Minibinder design against the phosphohistidine phosphatase SixA

The binder covers a surface of SixA, a phosphohistidine phosphatase from Verrucomicrobiota, made of a strand near the C-terminus and the helices and loops beside it. The binder is an 89-residue miniprotein that brings a helix and two strands to this site. Every structure and every effect on binding described here is computed rather than measured.

Target sequence: MQVYLIRHASAEDTAPDHLRRLSKRGREQVRALARFLRRSDLFAPEEIWHSTLVRAQETAALLGGEMKLKVPLREVADLEPGDDPHQFARQLATTSRTIAVVGHEPHLSSLATLLVTGAAEPVRFVMKKGAVLALEDAGPQWAVCWHICPALIE

Starting binder: MSKKERDEFLLEKNKQLVEIAEKIMEDIKEKFGVDLFILVLIAKNKIIFYVDGPISKEEFEKIKKEIKEKLKEYSEEKIDWEFIAAKFN

Structure prediction before any mutation:
Amino acid sequence: MQVYLIRHASAEDTAPDHLRRLSKRGREQVRALARFLRRSDLFAPEEIWHSTLVRAQETAALLGGEMKLKVPLREVADLEPGDDPHQFARQLATTSRTIAVVGHEPHLSSLATLLVTGAAEPVRFVMKKGAVLALEDAGPQWAVCWHICPALIE
Amino acid sequence: MSKKERDEFLLEKNKQLVEIAEKIMEDIKEKFGVDLFILVLIAKNKIIFYVDGPISKEEFEKIKKEIKEKLKEYSEEKIDWEFIAAKFN
Repeated sequence: MQVYLIRHASAEDTAPDHLRRLSKRGREQVRALARFLRRSDLFAPEEIWHSTLVRAQETAALLGGEMKLKVPLREVADLEPGDDPHQFARQLATTSRTIAVVGHEPHLSSLATLLVTGAAEPVRFVMKKGAVLALEDAGPQWAVCWHICPALIE
Repeated sequence: MSKKERDEFLLEKNKQLVEIAEKIMEDIKEKFGVDLFILVLIAKNKIIFYVDGPISKEEFEKIKKEIKEKLKEYSEEKIDWEFIAAKFN
């Protein structure tokens, strides 16, 4: 069982925050990421979960579409930037499926640290927009498998 | 090696490889105007550099040479690596 932690791609700097859409650059990031992932067998989610924020939803939908994945997309709670990583970790524990999760910093770094070490702090990861971090359940904690860092930036 | 020691090793290895790869990605962007994706395979101590393209064979070889030199510059430890292009001109 694996989890792929994905930070949403670049978004427009508009208001209100929860409705910010992906930028043109962000959509290009997701398309390039999908082309890269299609060249390998490294990314095989059975479901894609995303936060309630529009930029996370758009990242999930565009990635799934570009990869031609025929898997459920689910909007889930406890994935916003300021959320407690223990809450989402409990949701993750309710499934044995391999899940891709589209979320935000600083939440994703705290969540990854919690899954790998058993404590959310101090953080052991930095995730750039459009990055993917793959973890494998090796009970009782998760192990780091691979990390994709996209070209871009902001 | 205990599980805790292995987990800590992989965490530090991830940090080291990502930092090196990102510096090289930035150097390549600055020198050649080319955006790279990187994939870090932590347990294999390996970095894959990827360009979506299209790219000329000449420019690809120049960038490949530069990546090789920067890996030697930034790491005393030998890091396994590849450079691939999705599309050539």

Each candidate alters the binder and is compared with the working design, meaning the best one so far.

1. Problem: After D52A, in a loop, is the binder predicted to bind more or less avidly? Solution: Far less avidly, the prediction suggests. Binder Asp52 lies against Arg35 on a target helix and forms a salt bridge with it. Alanine has neither the charge nor the reach to do that, and the candidate cannot be placed reliably on the target. The charge pair is probably an anchor, and Asp52 stays.

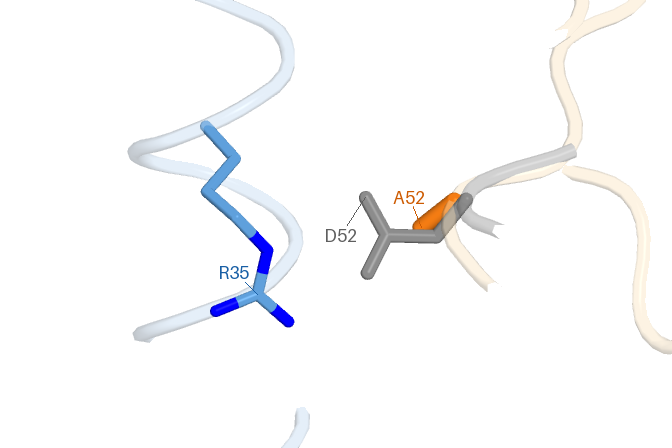
D52A beside target Arg35, with the old side chain gray, the new one orange and the target's residues blue. In every panel, a dashed line is a polar contact in that particular model; some don't hold up in repeat predictions, and the text doesn't count them.

2. Problem: In your opinion, does F37M, in the first strand, push predicted affinity up or down? Solution: Up. Binder Phe37 contacts target Ala32, Leu33 and Pro150. Methionine keeps the first two and exchanges Pro150 for Phe36 and Ile148, so a flexible chain may suit this hydrophobic hollow better than a rigid ring. Binder Lys3 and Met25 also pick up target Pro140 and Leu152, respectively, although binder Leu36 loses its backbone hydrogen bond to target Ala151. F37M joins the working design.

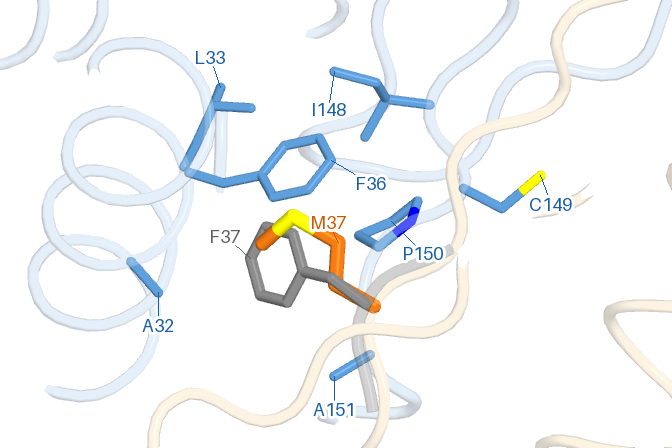
F37M among target Ala32, Leu33, Phe36, Ile148 and Pro150.

3. Problem: Is M25F, in the first helix, a predicted gain in affinity? Solution: No, computed affinity falls sharply. Binder Met25 rests on target Ala151 and Leu152, whereas phenylalanine keeps only Ala151. Binder Val18, Glu26 and Ile38 also lose their packing against target His147, Leu152 and Cys149, respectively. The bulky ring seems to disturb the seating of its neighbours, so we keep Met25.

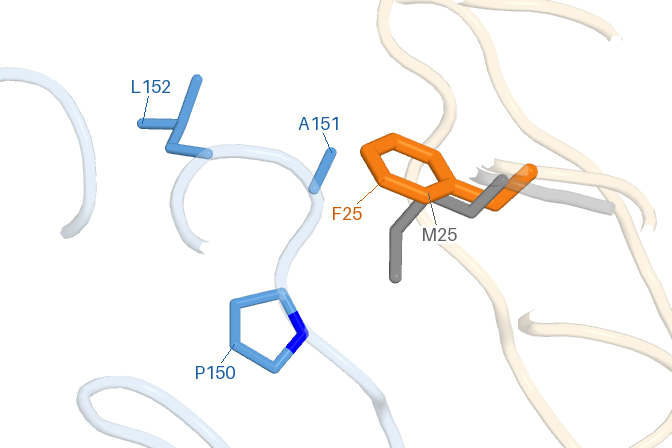
M25F near target Pro150, Ala151 and Leu152.

4. Problem: How should a candidate with M37Y and I38W rank against the working design in predicted binding? Solution: Far below it. In the binder's first strand, Met37 fills the hollow by target Leu33 and Ile148, while Ile38 meets target Cys149 through both packing and a backbone hydrogen bond. With two large aromatics here, no convincing complex emerges. Crowding of the paired strands is plausible, but neither change can be blamed alone, and both are dropped.

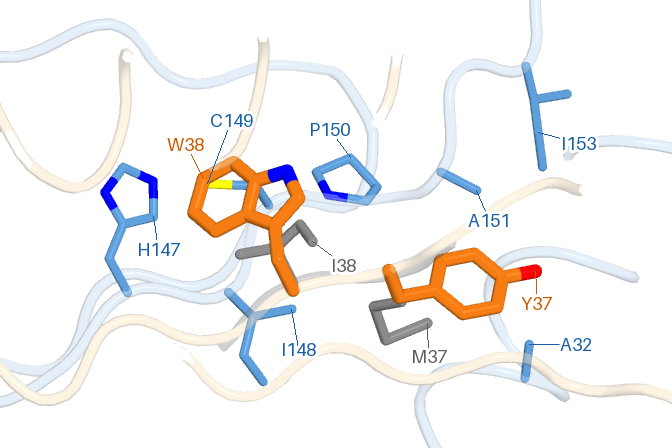
M37Y and I38W with target Ala32, Ile148, Cys149 and Pro150.

5. Problem: Do K3F and K29W, at opposite ends of the first helix, leave predicted affinity intact? Solution: No, it drops steeply. Binder Lys3 leans on target Pro140, and binder Lys29 only grazes target Leu152. Once both flexible, charged side chains become aromatic, the binder's position is uncertain. Such modest contacts do not explain so large a loss. Both lysines stay.

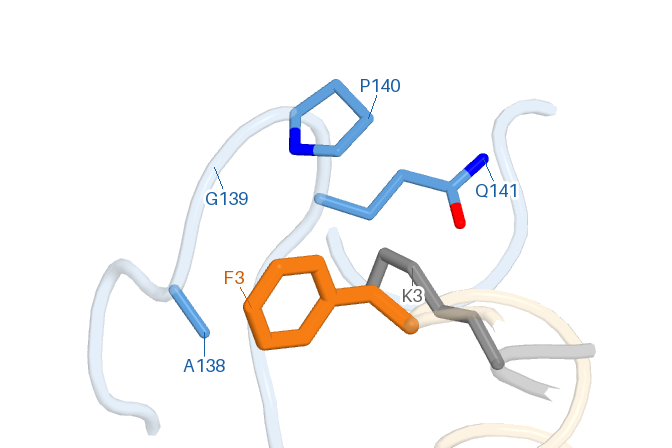
K3F beside target Ala138, Gly139, Pro140 and Gln141.

6. Problem: Would L39P with L41K, both in the first strand, be expected to compromise the binder's hold? Solution: Yes, the modelled hold is much weaker. Binder Leu39 nestles among target Phe36, Leu42, Trp146 and Ile148, and binder Leu41 adds to the cover on Leu42 and Trp146. The candidate finds no dependable docking arrangement. Proline may distort the strand, and lysine brings charge to an oily patch; either could be responsible. We retain both leucines.

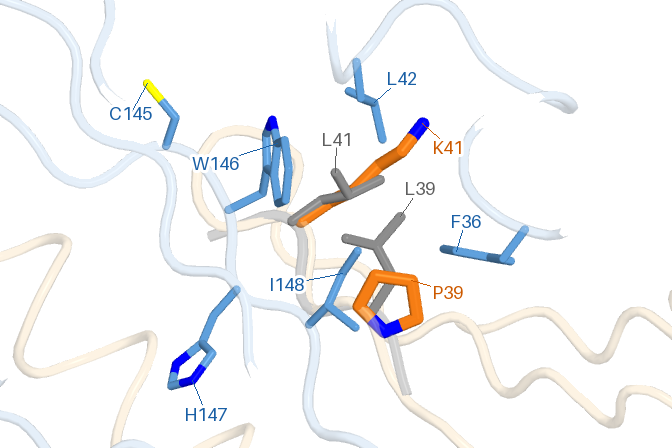
L39P and L41K facing target Phe36, Leu42, Trp146 and Ile148.

7. Problem: After Y50N and D52L, does the modelled binder bind more or less avidly? Solution: Much less avidly, by prediction. Binder Tyr50, in the second strand, lies against target Phe36, and binder Asp52 pairs with target Arg35. Asparagine lacks the ring, leucine lacks the charge, and no trustworthy placement results. Given D52A, losing the acid might suffice, though this pair cannot separate the two effects. Neither change is kept.

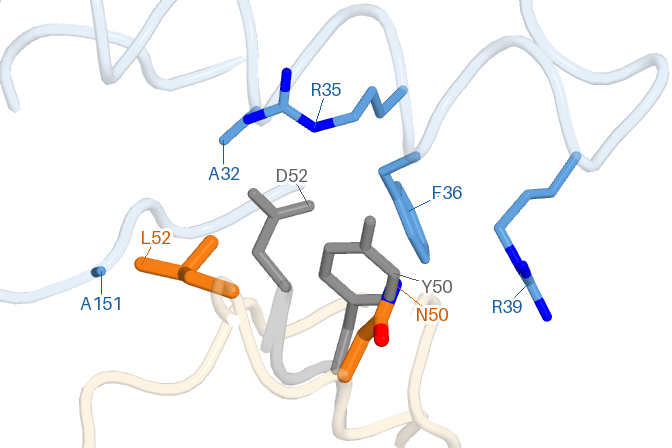
Y50N and D52L near target Ala32, Arg35, Phe36 and Arg39.

8. Problem: Which way do you think Y50V moves predicted affinity, up or down? Solution: Down, and by a long way. Valine still touches target Phe36, as binder Tyr50 does, and binder Ile84 now joins it there. However, binder Met37 loses target Ala32, and binder Lys3 loses target Pro140. Perhaps the smaller side chain lets the binder shift, so that merely touching Phe36 is insufficient. Tyr50 remains.

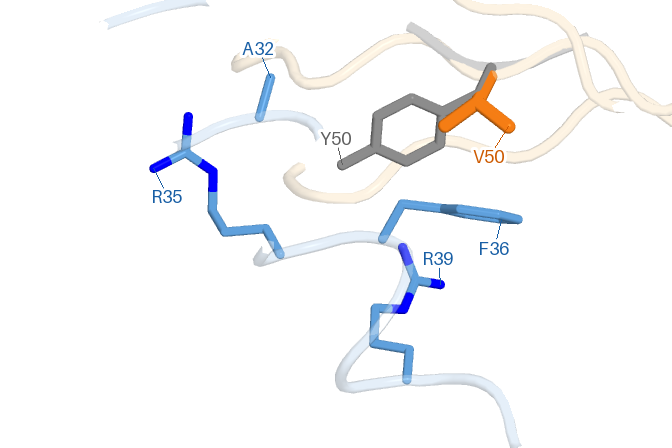
Y50V with target Ala32, Arg35, Phe36 and Arg39.

9. Problem: Is E26V together with V40Q a gain in computed affinity? Solution: No, the pair greatly reduces predicted affinity. Binder Glu26, in the first helix, contacts target Leu152, while binder Val40, in the first strand, shares a backbone hydrogen bond with target His147. The candidate has no well-defined bound position. Glutamine could make the same backbone bond, but it is polar and favors strands less than valine does, which may matter. E26V could equally contribute, and both are set aside.

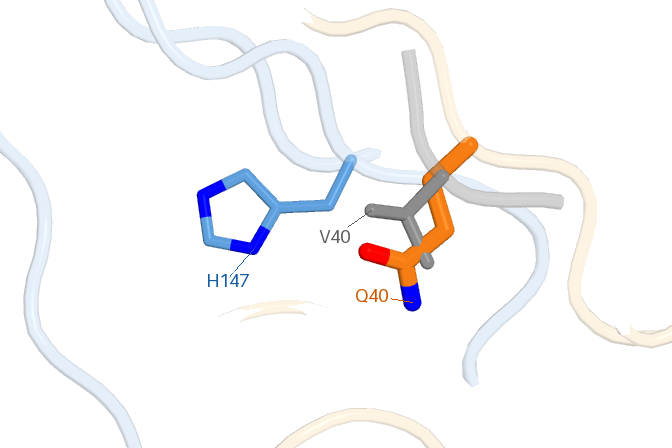
V40Q next to target His147.

10. Problem: Where should a candidate with K15E and I42P rank against the working design in predicted binding? Solution: Above it. Binder Lys15, in the first helix, has no steady partner, whereas glutamate forms a salt bridge with target Arg124, which binder Glu12 gives up. In the loop after the first strand, binder Ile42 packs against target Val144 and Trp146 and bonds to the Cys145 backbone; proline only brushes all three. Binder Asp7 gains target Ala143, while binder Lys3 and Met25 lose target Pro140 and Ala151, respectively. The new charge pair is an attractive explanation, but neither change is tested alone. Both enter the working design.

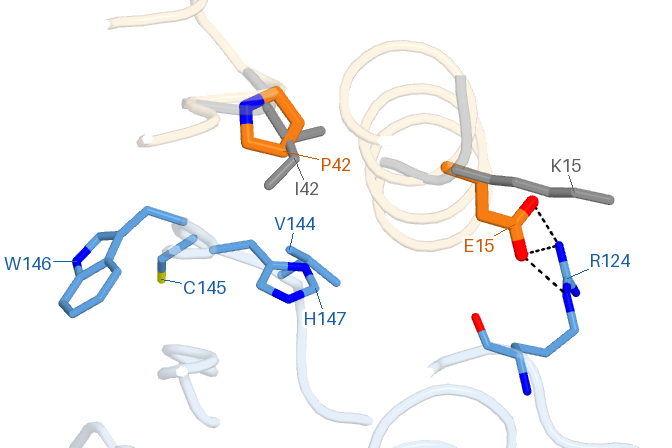
K15E and I42P with target Arg124, Val144, Cys145 and Trp146.

11. Problem: Is predicted affinity left intact by V18I and D52Y? Solution: No, it falls a great deal. Binder Val18, in the first helix, sits against target His147 and Cys149, while binder Asp52 now touches target Ala32 and still pairs with Arg35. The altered complex cannot be modelled with confidence. Isoleucine may crowd its site, but removal of the acid again accompanies a large loss, consistent with an important salt bridge. The working design stands.

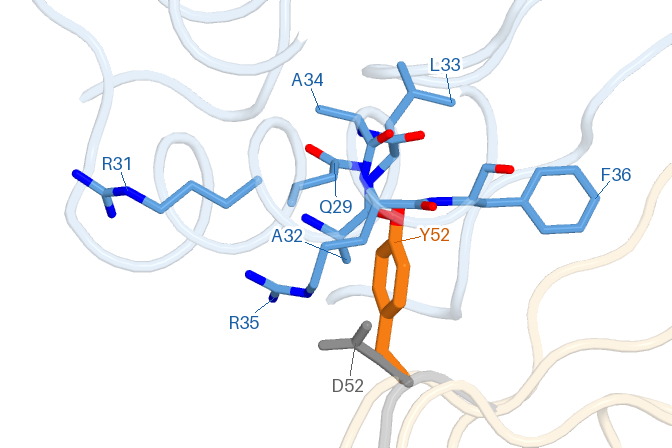
D52Y near target Ala32, Arg35 and Phe36.

12. Problem: Would L36M, in the loop before the first strand, likely compromise the modelled hold? Solution: Unlikely; the predicted hold stays about the same. Binder Leu36 skims target Pro150, Ala151 and Leu152. With methionine, a backbone hydrogen bond to Ala151 forms, binder Met25 and Asp35 settle against that same alanine, and binder Glu26 meets target Leu152. These added contacts bring no clear benefit, and the change is not carried forward.

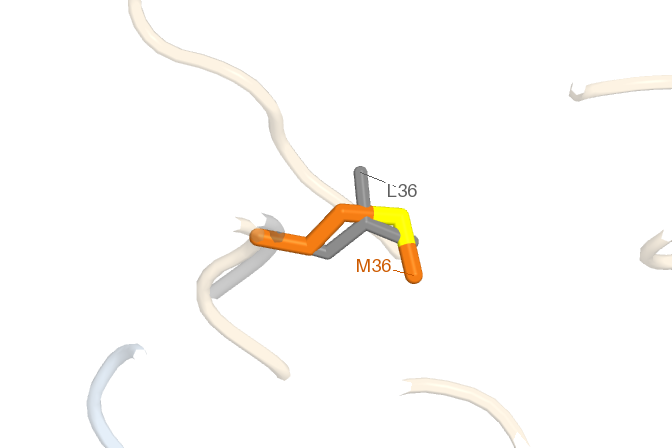
L36M, with no target residue near enough to be drawn.

13. Problem: After D35N, in the same loop, should we expect the binder to bind more or less avidly? Solution: Apparently neither; predicted binding looks unchanged. Binder Asp35 makes glancing contact with target Ala151 and Leu152, and asparagine is similarly loose beside Ala151 and Ile153. With no salt bridge here in the working design, the charge seems dispensable. We continue with Asp35.

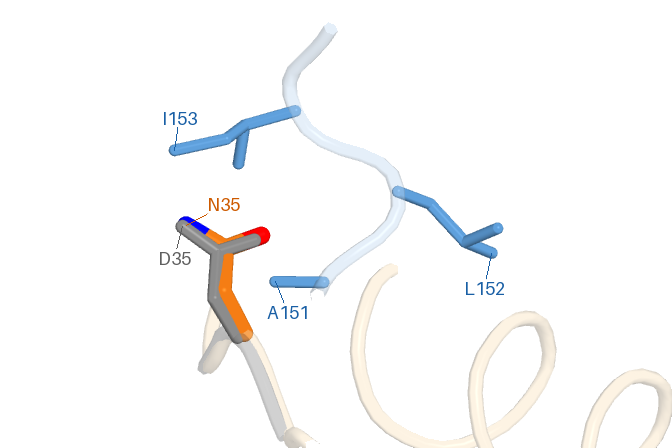
D35N beside target Ala151, Leu152 and Ile153.

14. Problem: Would you say E12K, in the first helix, pushes predicted affinity up or down? Solution: Neither direction, it seems. Binder Glu12 now only grazes target Arg124, and lysine does likewise, while binder Met25 regains target Ala151. The charge reversal is probably tolerated because binder Glu15 has taken over the salt bridge. The working design keeps Glu12.

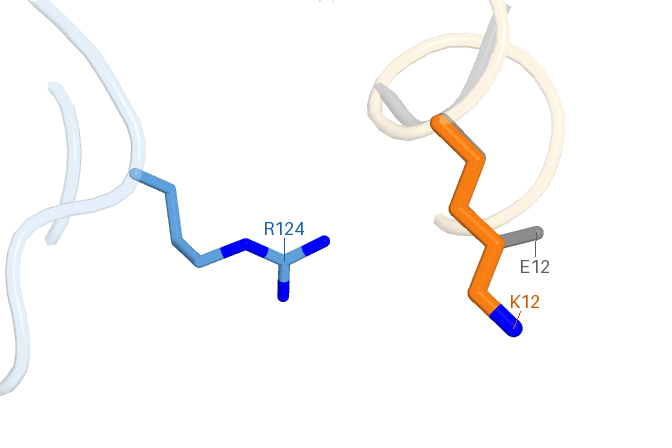
E12K near target Arg124.

15. Problem: Is the loop change D35V predicted to gain affinity? Solution: No, computed affinity is essentially unchanged. Valine packs against target Ala151, where binder Asp35 only brushes Ala151 and Leu152. Acidic, neutral polar and hydrophobic side chains all fare alike here, suggesting a peripheral position. The change is not adopted.

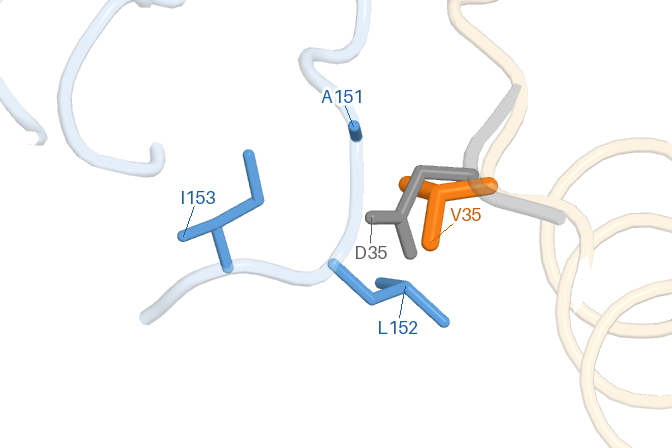
D35V alongside target Ala151, Leu152 and Ile153.

The best design overall carries K15E, F37M and I42P. Its predicted binding is far better than that of the starting binder, and its interface is modelled with confidence.

Final binder: MSKKERDEFLLEKNEQLVEIAEKIMEDIKEKFGVDLMILVLPAKNKIIFYVDGPISKEEFEKIKKEIKEKLKEYSEEKIDWEFIAAKFN

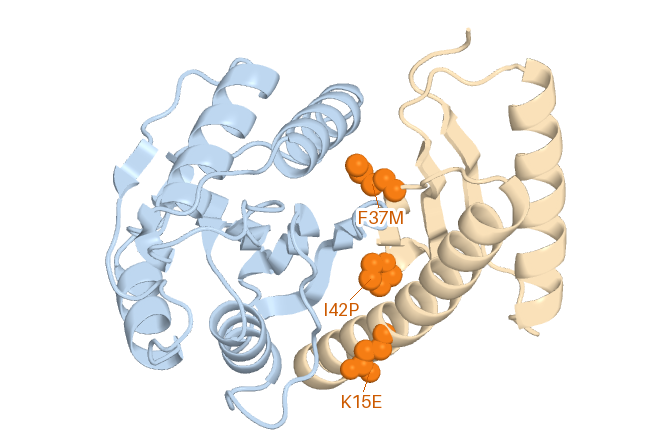
The final complex, with the target pale blue, the binder pale orange and the side chains changed by K15E, F37M and I42P as orange spheres.

What, then, does this target want? The predictions favor a binder strand paired with the target's own, with binder Ile38 and Val40 making backbone hydrogen bonds to target Cys149 and His147. Around that pairing they favor well-fitted hydrophobic side chains: on the binder, flexible methionines at 25 and 37, leucines at 39 and 41 over target Trp146, and tyrosine at 50 against target Phe36. Binder Leu11 and Val18 add packing from the helix, though their individual importance is untested.

The predictions also favor acids facing the target's basic residues. The evidence is strongest for binder Asp52 opposite target Arg35. Binder Glu15 opposite target Arg124 is supported only together with binder Pro42, and the bridge from binder Glu22 to target Lys128 is modelled but never varied. Binder positions 12, 35 and 36 tolerate the changes tried without gaining from them.

By the same predictions, avoid removing the binder's acid at 52, shrinking Tyr50 or putting phenylalanine at 25. The paired changes add less specific cautions against aromatics at both ends of the first helix, and against bulky rings, proline or polar side chains in the strand that pairs with the target.